# Shaping a minibinder against a Tat pathway signal sequence domain protein

The target is a Tat pathway signal sequence domain protein from Rhodobacterales, or possibly one domain of it.

Target sequence: MSKHFRIACLVATLVLPTAALAQADGDILSLELNAAAETAQGNCRLTYVAKNGTPVSLSQTEYEVAIFDADGTVSRLLVLKFGSLVPGKTRILQFELPGTSCANISRIVINDSAACVDADTAGDIDVCMTGLSASSRTAIQFGI

The site is mostly loop: the target's Ala24 to Asp27, Pro55 and Val56, and Asp120 to Asp126, joined by Asp118 on a strand and the helical Val127 and Thr130. An 83-residue minibinder faces it with three strands and nearby loops.

Starting binder: GPKGKKPTEEDIEELYQEYKEGKLKRAKVYISKNKKTGLYRYAFPLYDENGKLAKFYYIDSKKRDKKASKMDEKEVIELAKKL

Folding the sequences together gives this model.
């Protein structure tokens, strides 16, 4: 048994083809508001996590979001630029909102896809909205 | 999971049989226009009963199907057969 284990170690090559061809197995592009933290300056620092769980390779992935203040009025429109997202890729954006505390944010709405470009064709594709699943780990509501 | 490829006629017939047997939970189609060739690329991710990507096909065509974004699984498979 141990004398033939050398061949079993070489069979570990069966792992490489699947790892080299790994693609997302789902049909969801997930966008998560992962954190909202007050800074020492009184600004809200937001952390967004995007994962391309679809098999479509994207060269540009951008979302327009609307920030609603505590009164329920739209205070800002922002574009989240995640860049390229190959299948299975996770990308993180973190930034502060100048002059805005987390307590003064009632919700964040994903208003539209600002860019969604197929890496293979360089053409616009609708997967960024039709495949979108939004969630929040914070007290701030985040969604469509 | 599977990398996108051009399907054969046999692949399309197998896909139809798998649909009839209830083995495909969901089929989708996404369309983009290839800026170099001017052809529309139809991308077909096809998912098994566990929601896992089972197949991924793409087919180029001169024409854009106006109904593709709202198709159910049968319509998606029929579109792939027609293209």

All structures and changes in binding described here are computed, not measured in a lab. Each variant is made from and compared with the best design so far, called the parent sequence. Edits always refer to the binder.

## The strands and their flanking loops

The binder's Phe56, on the third strand, rests against the target's Pro55. What does the larger ring of F56W do there? The variant is predicted to bind far more weakly, with no reliable placement on the target. Aromatic rings often pair well with proline, but tryptophan may be too broad for this space.

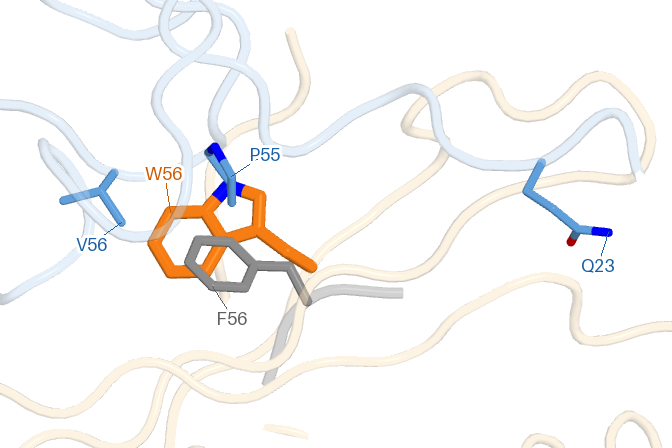
F56W near the target's Gln23, Pro55 and Val56, with the old side chain grey, the new one orange and target residues blue. Dashes in these pictures mark polar contacts in a single prediction; a bond that most other predictions lack is treated as absent in the text.

On the binder's first strand, Lys33 only grazes the target's Thr121 and Gly123. How does K33Y fare? It ranks lower. The tyrosine brushes those same residues and the target's Asp124, while the binder's Lys35 loses its hydrogen bonds and packing with the target's Thr121 and Ala122. The cost probably lies in that disturbed neighbour.

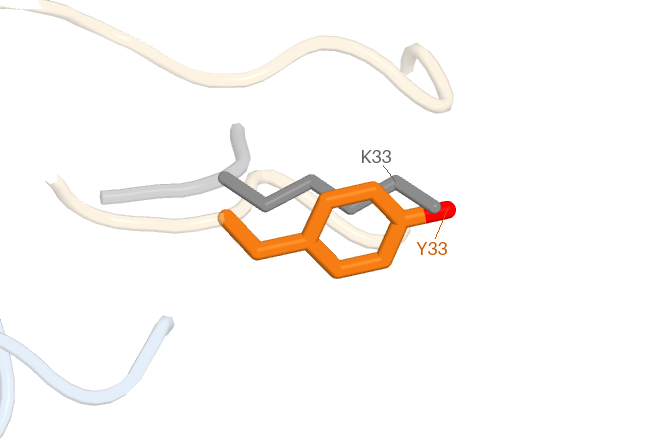
K33Y, with no target residue close enough to be drawn.

The binder's Tyr47, on the second strand, hydrogen-bonds to the backbone of the target's Gly26 and lies against Gly26 and Asp27. Can a carboxylate serve instead, as in Y47E? The modelled interaction gets much weaker, and the binding position becomes uncertain. Glutamate removes the ring and brings negative charge toward an acidic loop, both plausible penalties.

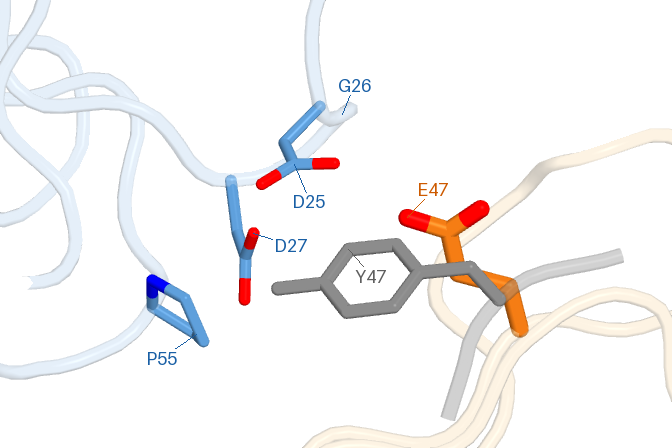
Y47E beside the target's Asp25, Gly26, Asp27 and Pro55.

Arg41, on the same binder strand, leans on the target's Thr121. What follows from R41W? The variant ranks far worse and finds no dependable pose. A rigid ring probably cannot replace a flexible, positive side chain near the target's Asp118 and Asp120.

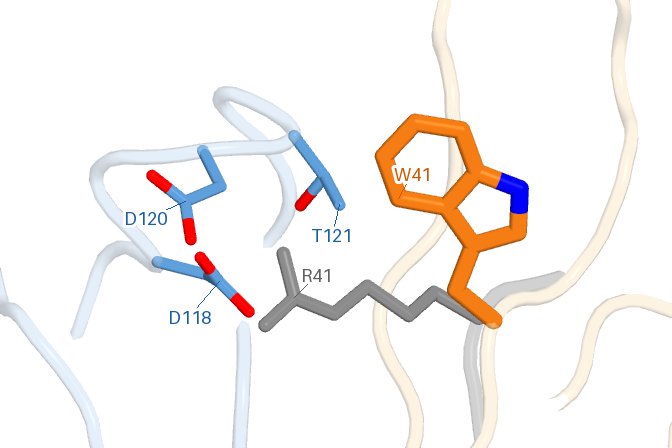
R41W laid onto the parent's pose, near the target's Asp118, Asp120 and Thr121.

The binder's Lys52 sits in a loop and has no lasting contact with the target. Does K52Y matter, then? It is predicted to be very damaging, leaving the complex poorly defined. The contacts do not explain this, though losing positive charge near the target's Asp25 might contribute.

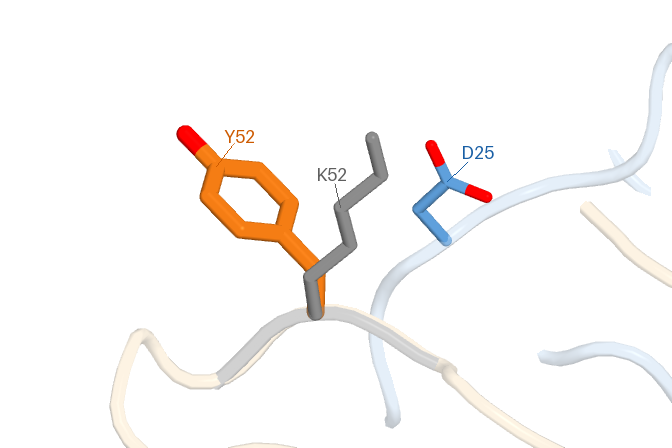
K52Y laid onto the parent's pose, near the target's Asp25.

The binder's loop residue Lys35 hydrogen-bonds backbone to backbone with the target's Thr121, and also bonds to and presses against Ala122. What happens in K33Y/K35P, which replaces it along with the lightly touching Lys33? The pair ranks far lower, with no settled pose. Since K33Y alone costs less, proline appears to add harm, perhaps because it stiffens the loop and has no backbone NH to donate.

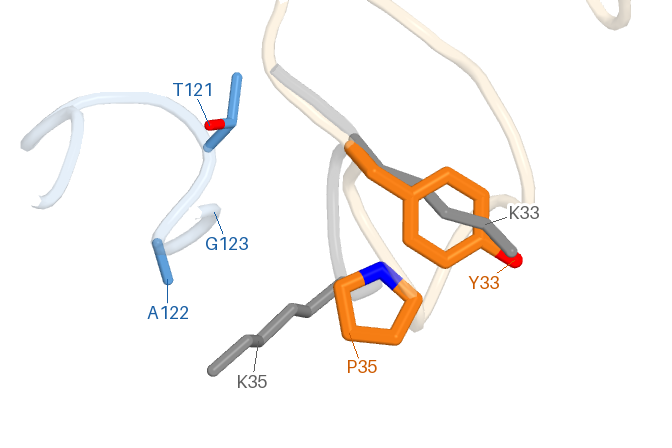
K33Y/K35P laid onto the parent's pose, by the target's Thr121, Ala122 and Gly123.

The binder's Pro45, on the second strand, meets the target's Pro55. How does K35P/P45F do, altering both this contact and the loop that holds the target's Thr121 and Ala122? Binding is predicted to be much weaker, and no clear arrangement emerges. The new proline is again suspect, so the phenylalanine cannot be judged separately.

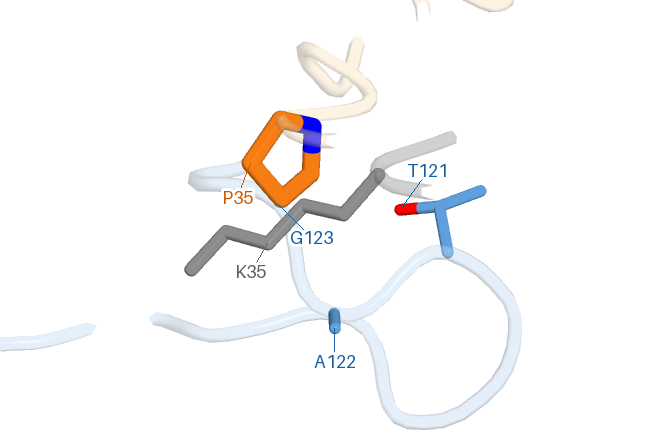
K35P next to the target's Thr121, Ala122 and Gly123.

What if R41E reverses the charge of the binder arginine that lies on the target's Thr121? The variant ranks much worse and cannot be placed with confidence. Repulsion from the target's Asp118 and Asp120 is a likely cause, and together with R41W this suggests that positive charge suits the position.

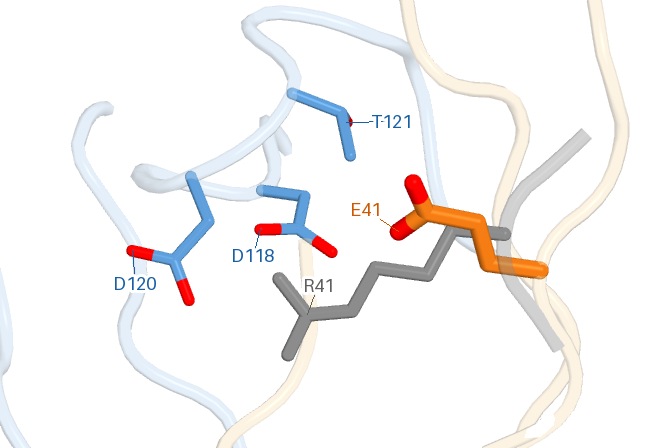
R41E laid onto the parent's pose, near the target's Asp118, Asp120 and Thr121.

On the binder's first strand, Arg26 skims the target's Asp27, while Ser32 hydrogen-bonds to the target's Asp118 and Thr121 and nestles against Asp118, Gly123 and Ile125. What comes of R26Y/S32T? The modelled interaction weakens sharply, with no trustworthy pose. Threonine's extra methyl could crowd the serine's niche, but the lost arginine could also be responsible.

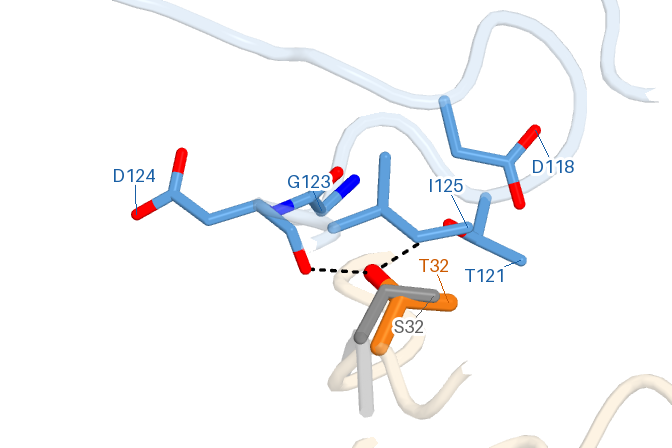
S32T among the target's Asp118, Thr121, Gly123, Asp124 and Ile125.

## Loop contacts and the patch around the target's Pro55

The binder's Lys35 holds the target's Thr121 through its backbone and touches Ala122 as well. What does K35L change? It is predicted to be tolerated, ranking about level with the parent sequence, and is not kept. Leucine retains the backbone bond and lies against the target's Ala122 and Gly123, although the hydrogen bond to Ala122 goes. The backbone seems to matter more than the charge, which also fits the proline variants.

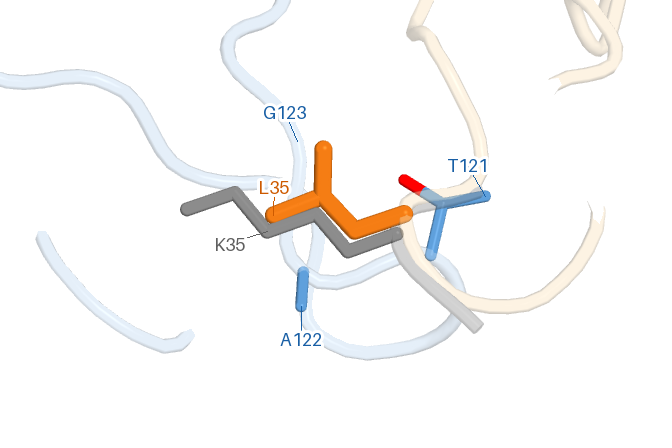
K35L beside the target's Thr121, Ala122 and Gly123.

R41A/L53V shortens the binder's Arg41, on the target's Thr121, and its loop residue Leu53, on the target's Pro55. How do smaller side chains fare? The variant ranks lower. Valine still meets Pro55, but alanine hardly reaches Thr121. The binder's Ile31 and Lys33 gain backbone hydrogen bonds to the target's Asp126 and Asp124, respectively, while its Ser32 and Lys35 lose theirs to the target's Asp118 and Ala122. The interface appears to shift unprofitably, and neither edit can be singled out.

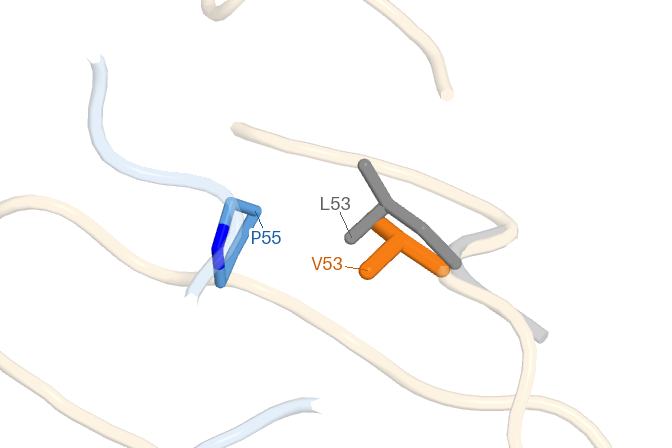
L53V at the target's Pro55, with the old binder laid onto the new pose.

Pro2, near the binder's N-terminus, makes no steady contact. What does P2Y bring? Predicted binding is essentially unchanged, and the parent sequence stays. The tyrosine just brushes the target's Pro55, apparently too lightly to count.

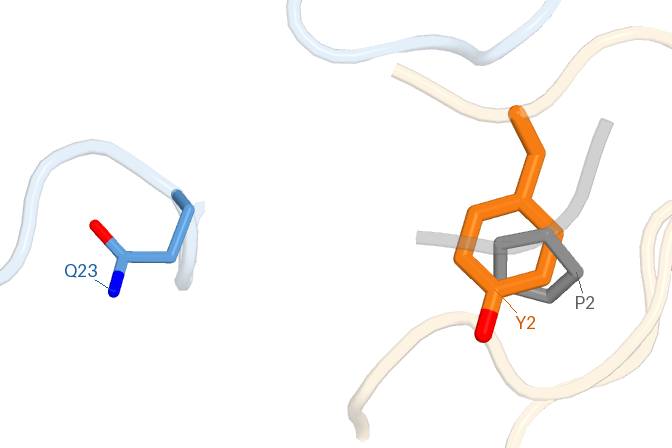
P2Y near the target's Gln23.

K3L/P45A replaces the binder's Lys3, a loop residue with no persistent contact, and its Pro45, which lies against the target's Pro55. How does this pair do? It is predicted to bind more tightly and becomes the parent sequence. Leucine stays out of steady contact and alanine only grazes Pro55, but the binder's Tyr30 now packs against that proline. Alanine may free room or relax the strand, though the credit cannot be divided between the edits.

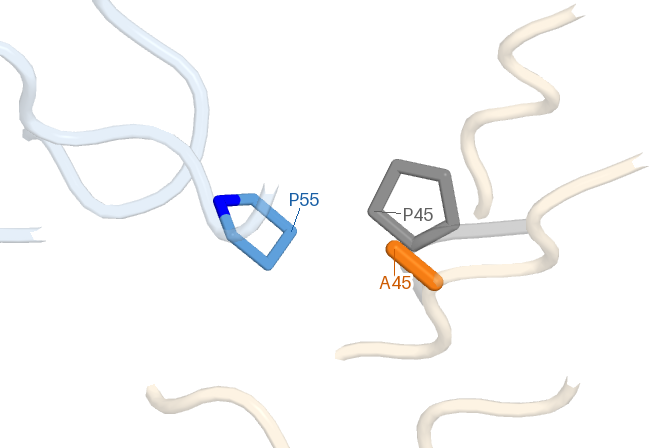
P45A opposite the target's Pro55.

That binder Tyr30, on the first strand, now covers the target's Pro55, Val56 and Val127, while the binder's loop residue Asn50 faintly touches the target's Ala22 and Gln23. What is the effect of Y30R/N50D? It is predicted to be severely damaging, and the docking becomes unreliable. Arginine seems a poor match for a nonpolar patch, although the added negative charge could contribute too.

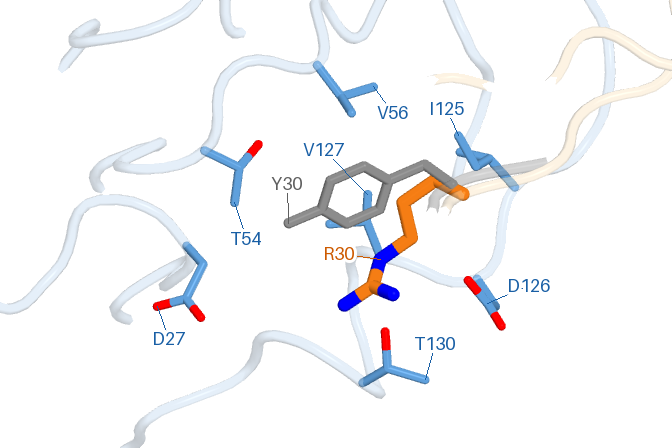
Y30R laid onto the parent's pose, among the target's Asp27, Thr54, Val56, Ile125, Asp126, Val127 and Thr130.

The binder's new Ala45 makes only glancing contact with the target's Pro55. Where does A45N lead? It ranks far worse, without a well-defined pose. A larger, polar amide may find neither room nor a bonding partner here, in keeping with a preference for small nonpolar residues.

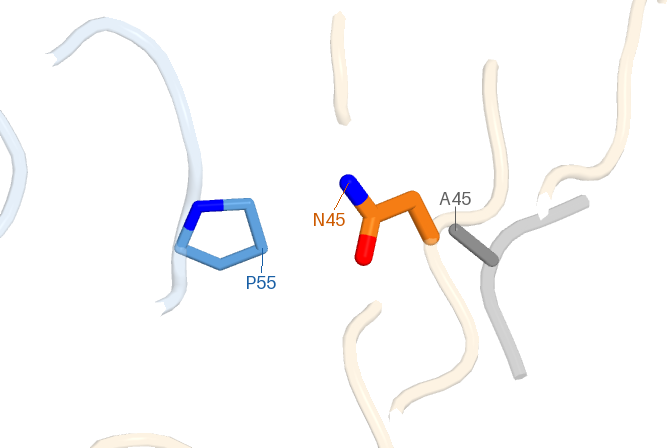
A45N opposite the target's Pro55.

## Facing the target's aspartates

In this parent sequence, the binder's Arg26 forms a salt bridge with the target's Asp27, and its Tyr47 bonds to the target's Gly26 backbone and rests on Gly26 and Asp27. What do the histidines of R26H/Y47H make of this loop? The modelled interaction gets far weaker. The binder's His26 merely brushes the target's Gly26, while His47 lies on Gly26 and hydrogen-bonds to Asp27. The binder's Tyr30 leaves the target's Pro55 and instead bonds to and packs against Asp27. These new contacts probably cannot repay the lost ones, but the two edits are not separated.

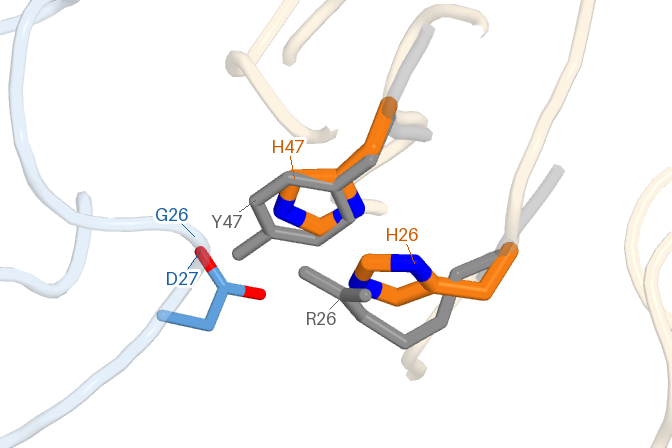
R26H/Y47H at the target's Gly26 and Asp27, with the old binder laid onto the new pose.

Ala43, on the binder's second strand, has no regular contact with the target. What happens with A43W? The edit is predicted to be advantageous and joins the parent sequence. Tryptophan hydrogen-bonds to the target's Asp118 and packs against Asp120. The binder's Tyr30 comes off the target's Pro55, and its Tyr58 loses a hydrogen bond to the target's Asp120. The indole likely outweighs these losses by filling open space and offering its NH to a carboxylate.

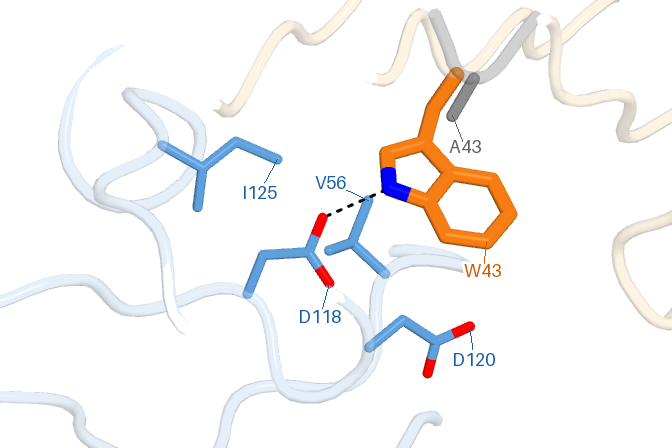
A43W among the target's Val56, Asp118, Asp120 and Ile125.

The binder's Ser32 still bonds to the target's Asp118 and Thr121, close against Gly123 and Ile125. Can the amide of S32N do the same job? The variant is predicted to bind much more weakly, and its placement is uncertain. Asparagine can form hydrogen bonds, so size or geometry is the likelier problem, as it may be for threonine.

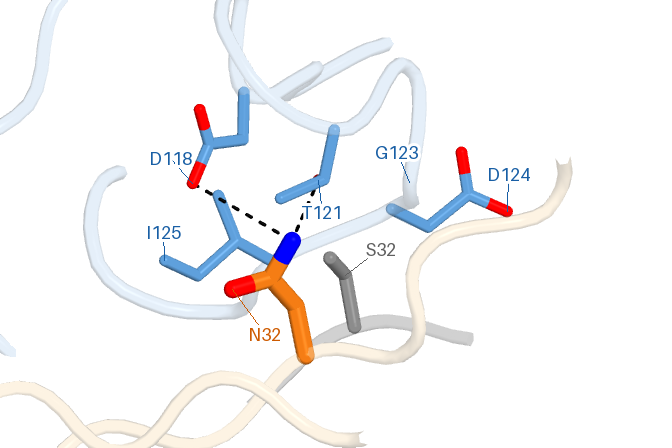
S32N among the target's Asp118, Thr121, Gly123, Asp124 and Ile125.

The binder's Lys35 now keeps its backbone bond to the target's Thr121 and its packing on Ala122. How does K35L behave in this setting? It ranks about the same and is not adopted. Leucine only skims both target residues, so even the backbone bond seems dispensable here, perhaps because other contacts steady the loop.

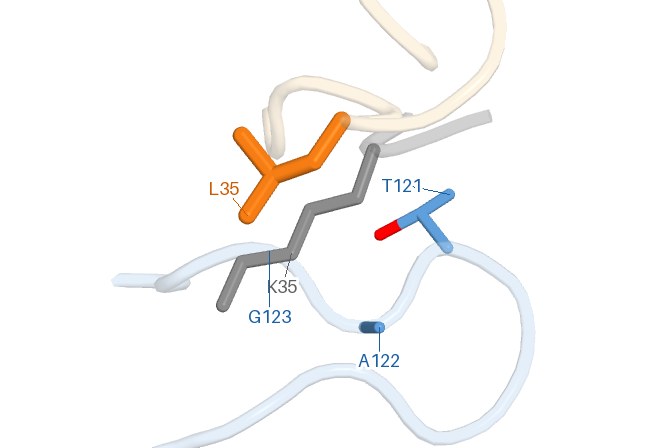
K35L by the target's Thr121, Ala122 and Gly123.

## What the target asks of a binder

The best design carries K3L/P45A/A43W. It ranks far higher than the start, and its interface is predicted with confidence.

Final binder: GPLGKKPTEEDIEELYQEYKEGKLKRAKVYISKNKKTGLYRYWFALYDENGKLAKFYYIDSKKRDKKASKMDEKEVIELAKKL

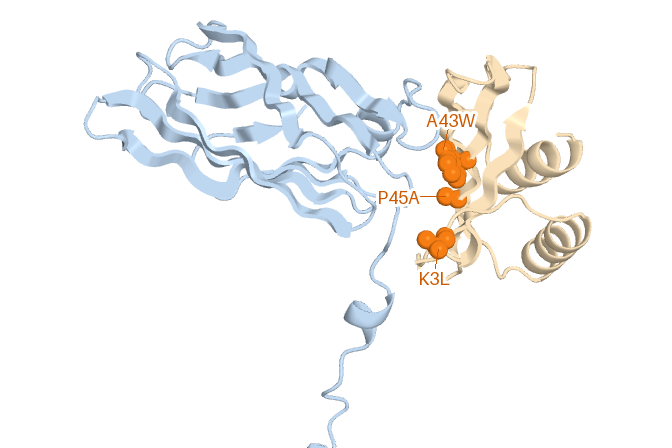
The whole final complex, with the target pale blue, the binder pale orange and the side chains that differ from the start as orange spheres.

Around the target's Asp118 to Ile125, the predictions favour a small hydroxyl at binder position 32, tryptophan at 43 and arginine at 41, which in the final model forms a salt bridge with the target's Asp120. Binder position 35 accepts lysine or leucine, while proline is best avoided.

On the nonpolar surface formed by the target's Pro55, Val56, Ile125 and Val127, they favour the binder's Phe56 over tryptophan, and a small nonpolar residue at 45 over asparagine. The binder's Tyr30 and Leu53 complete this packing, though each is changed only in a paired edit.

At the target's Asp25 to Asp27, they favour keeping the binder's Tyr47 on the target's Gly26 and, less certainly, its Arg26 paired with the target's Asp27. The binder's Gly51 adds a backbone bond to the target's Asp25, and the neighbouring Lys52 is preferred to tyrosine. Overall, the predictions argue against negative charge facing these acidic loops and against enlarging side chains that already fit closely.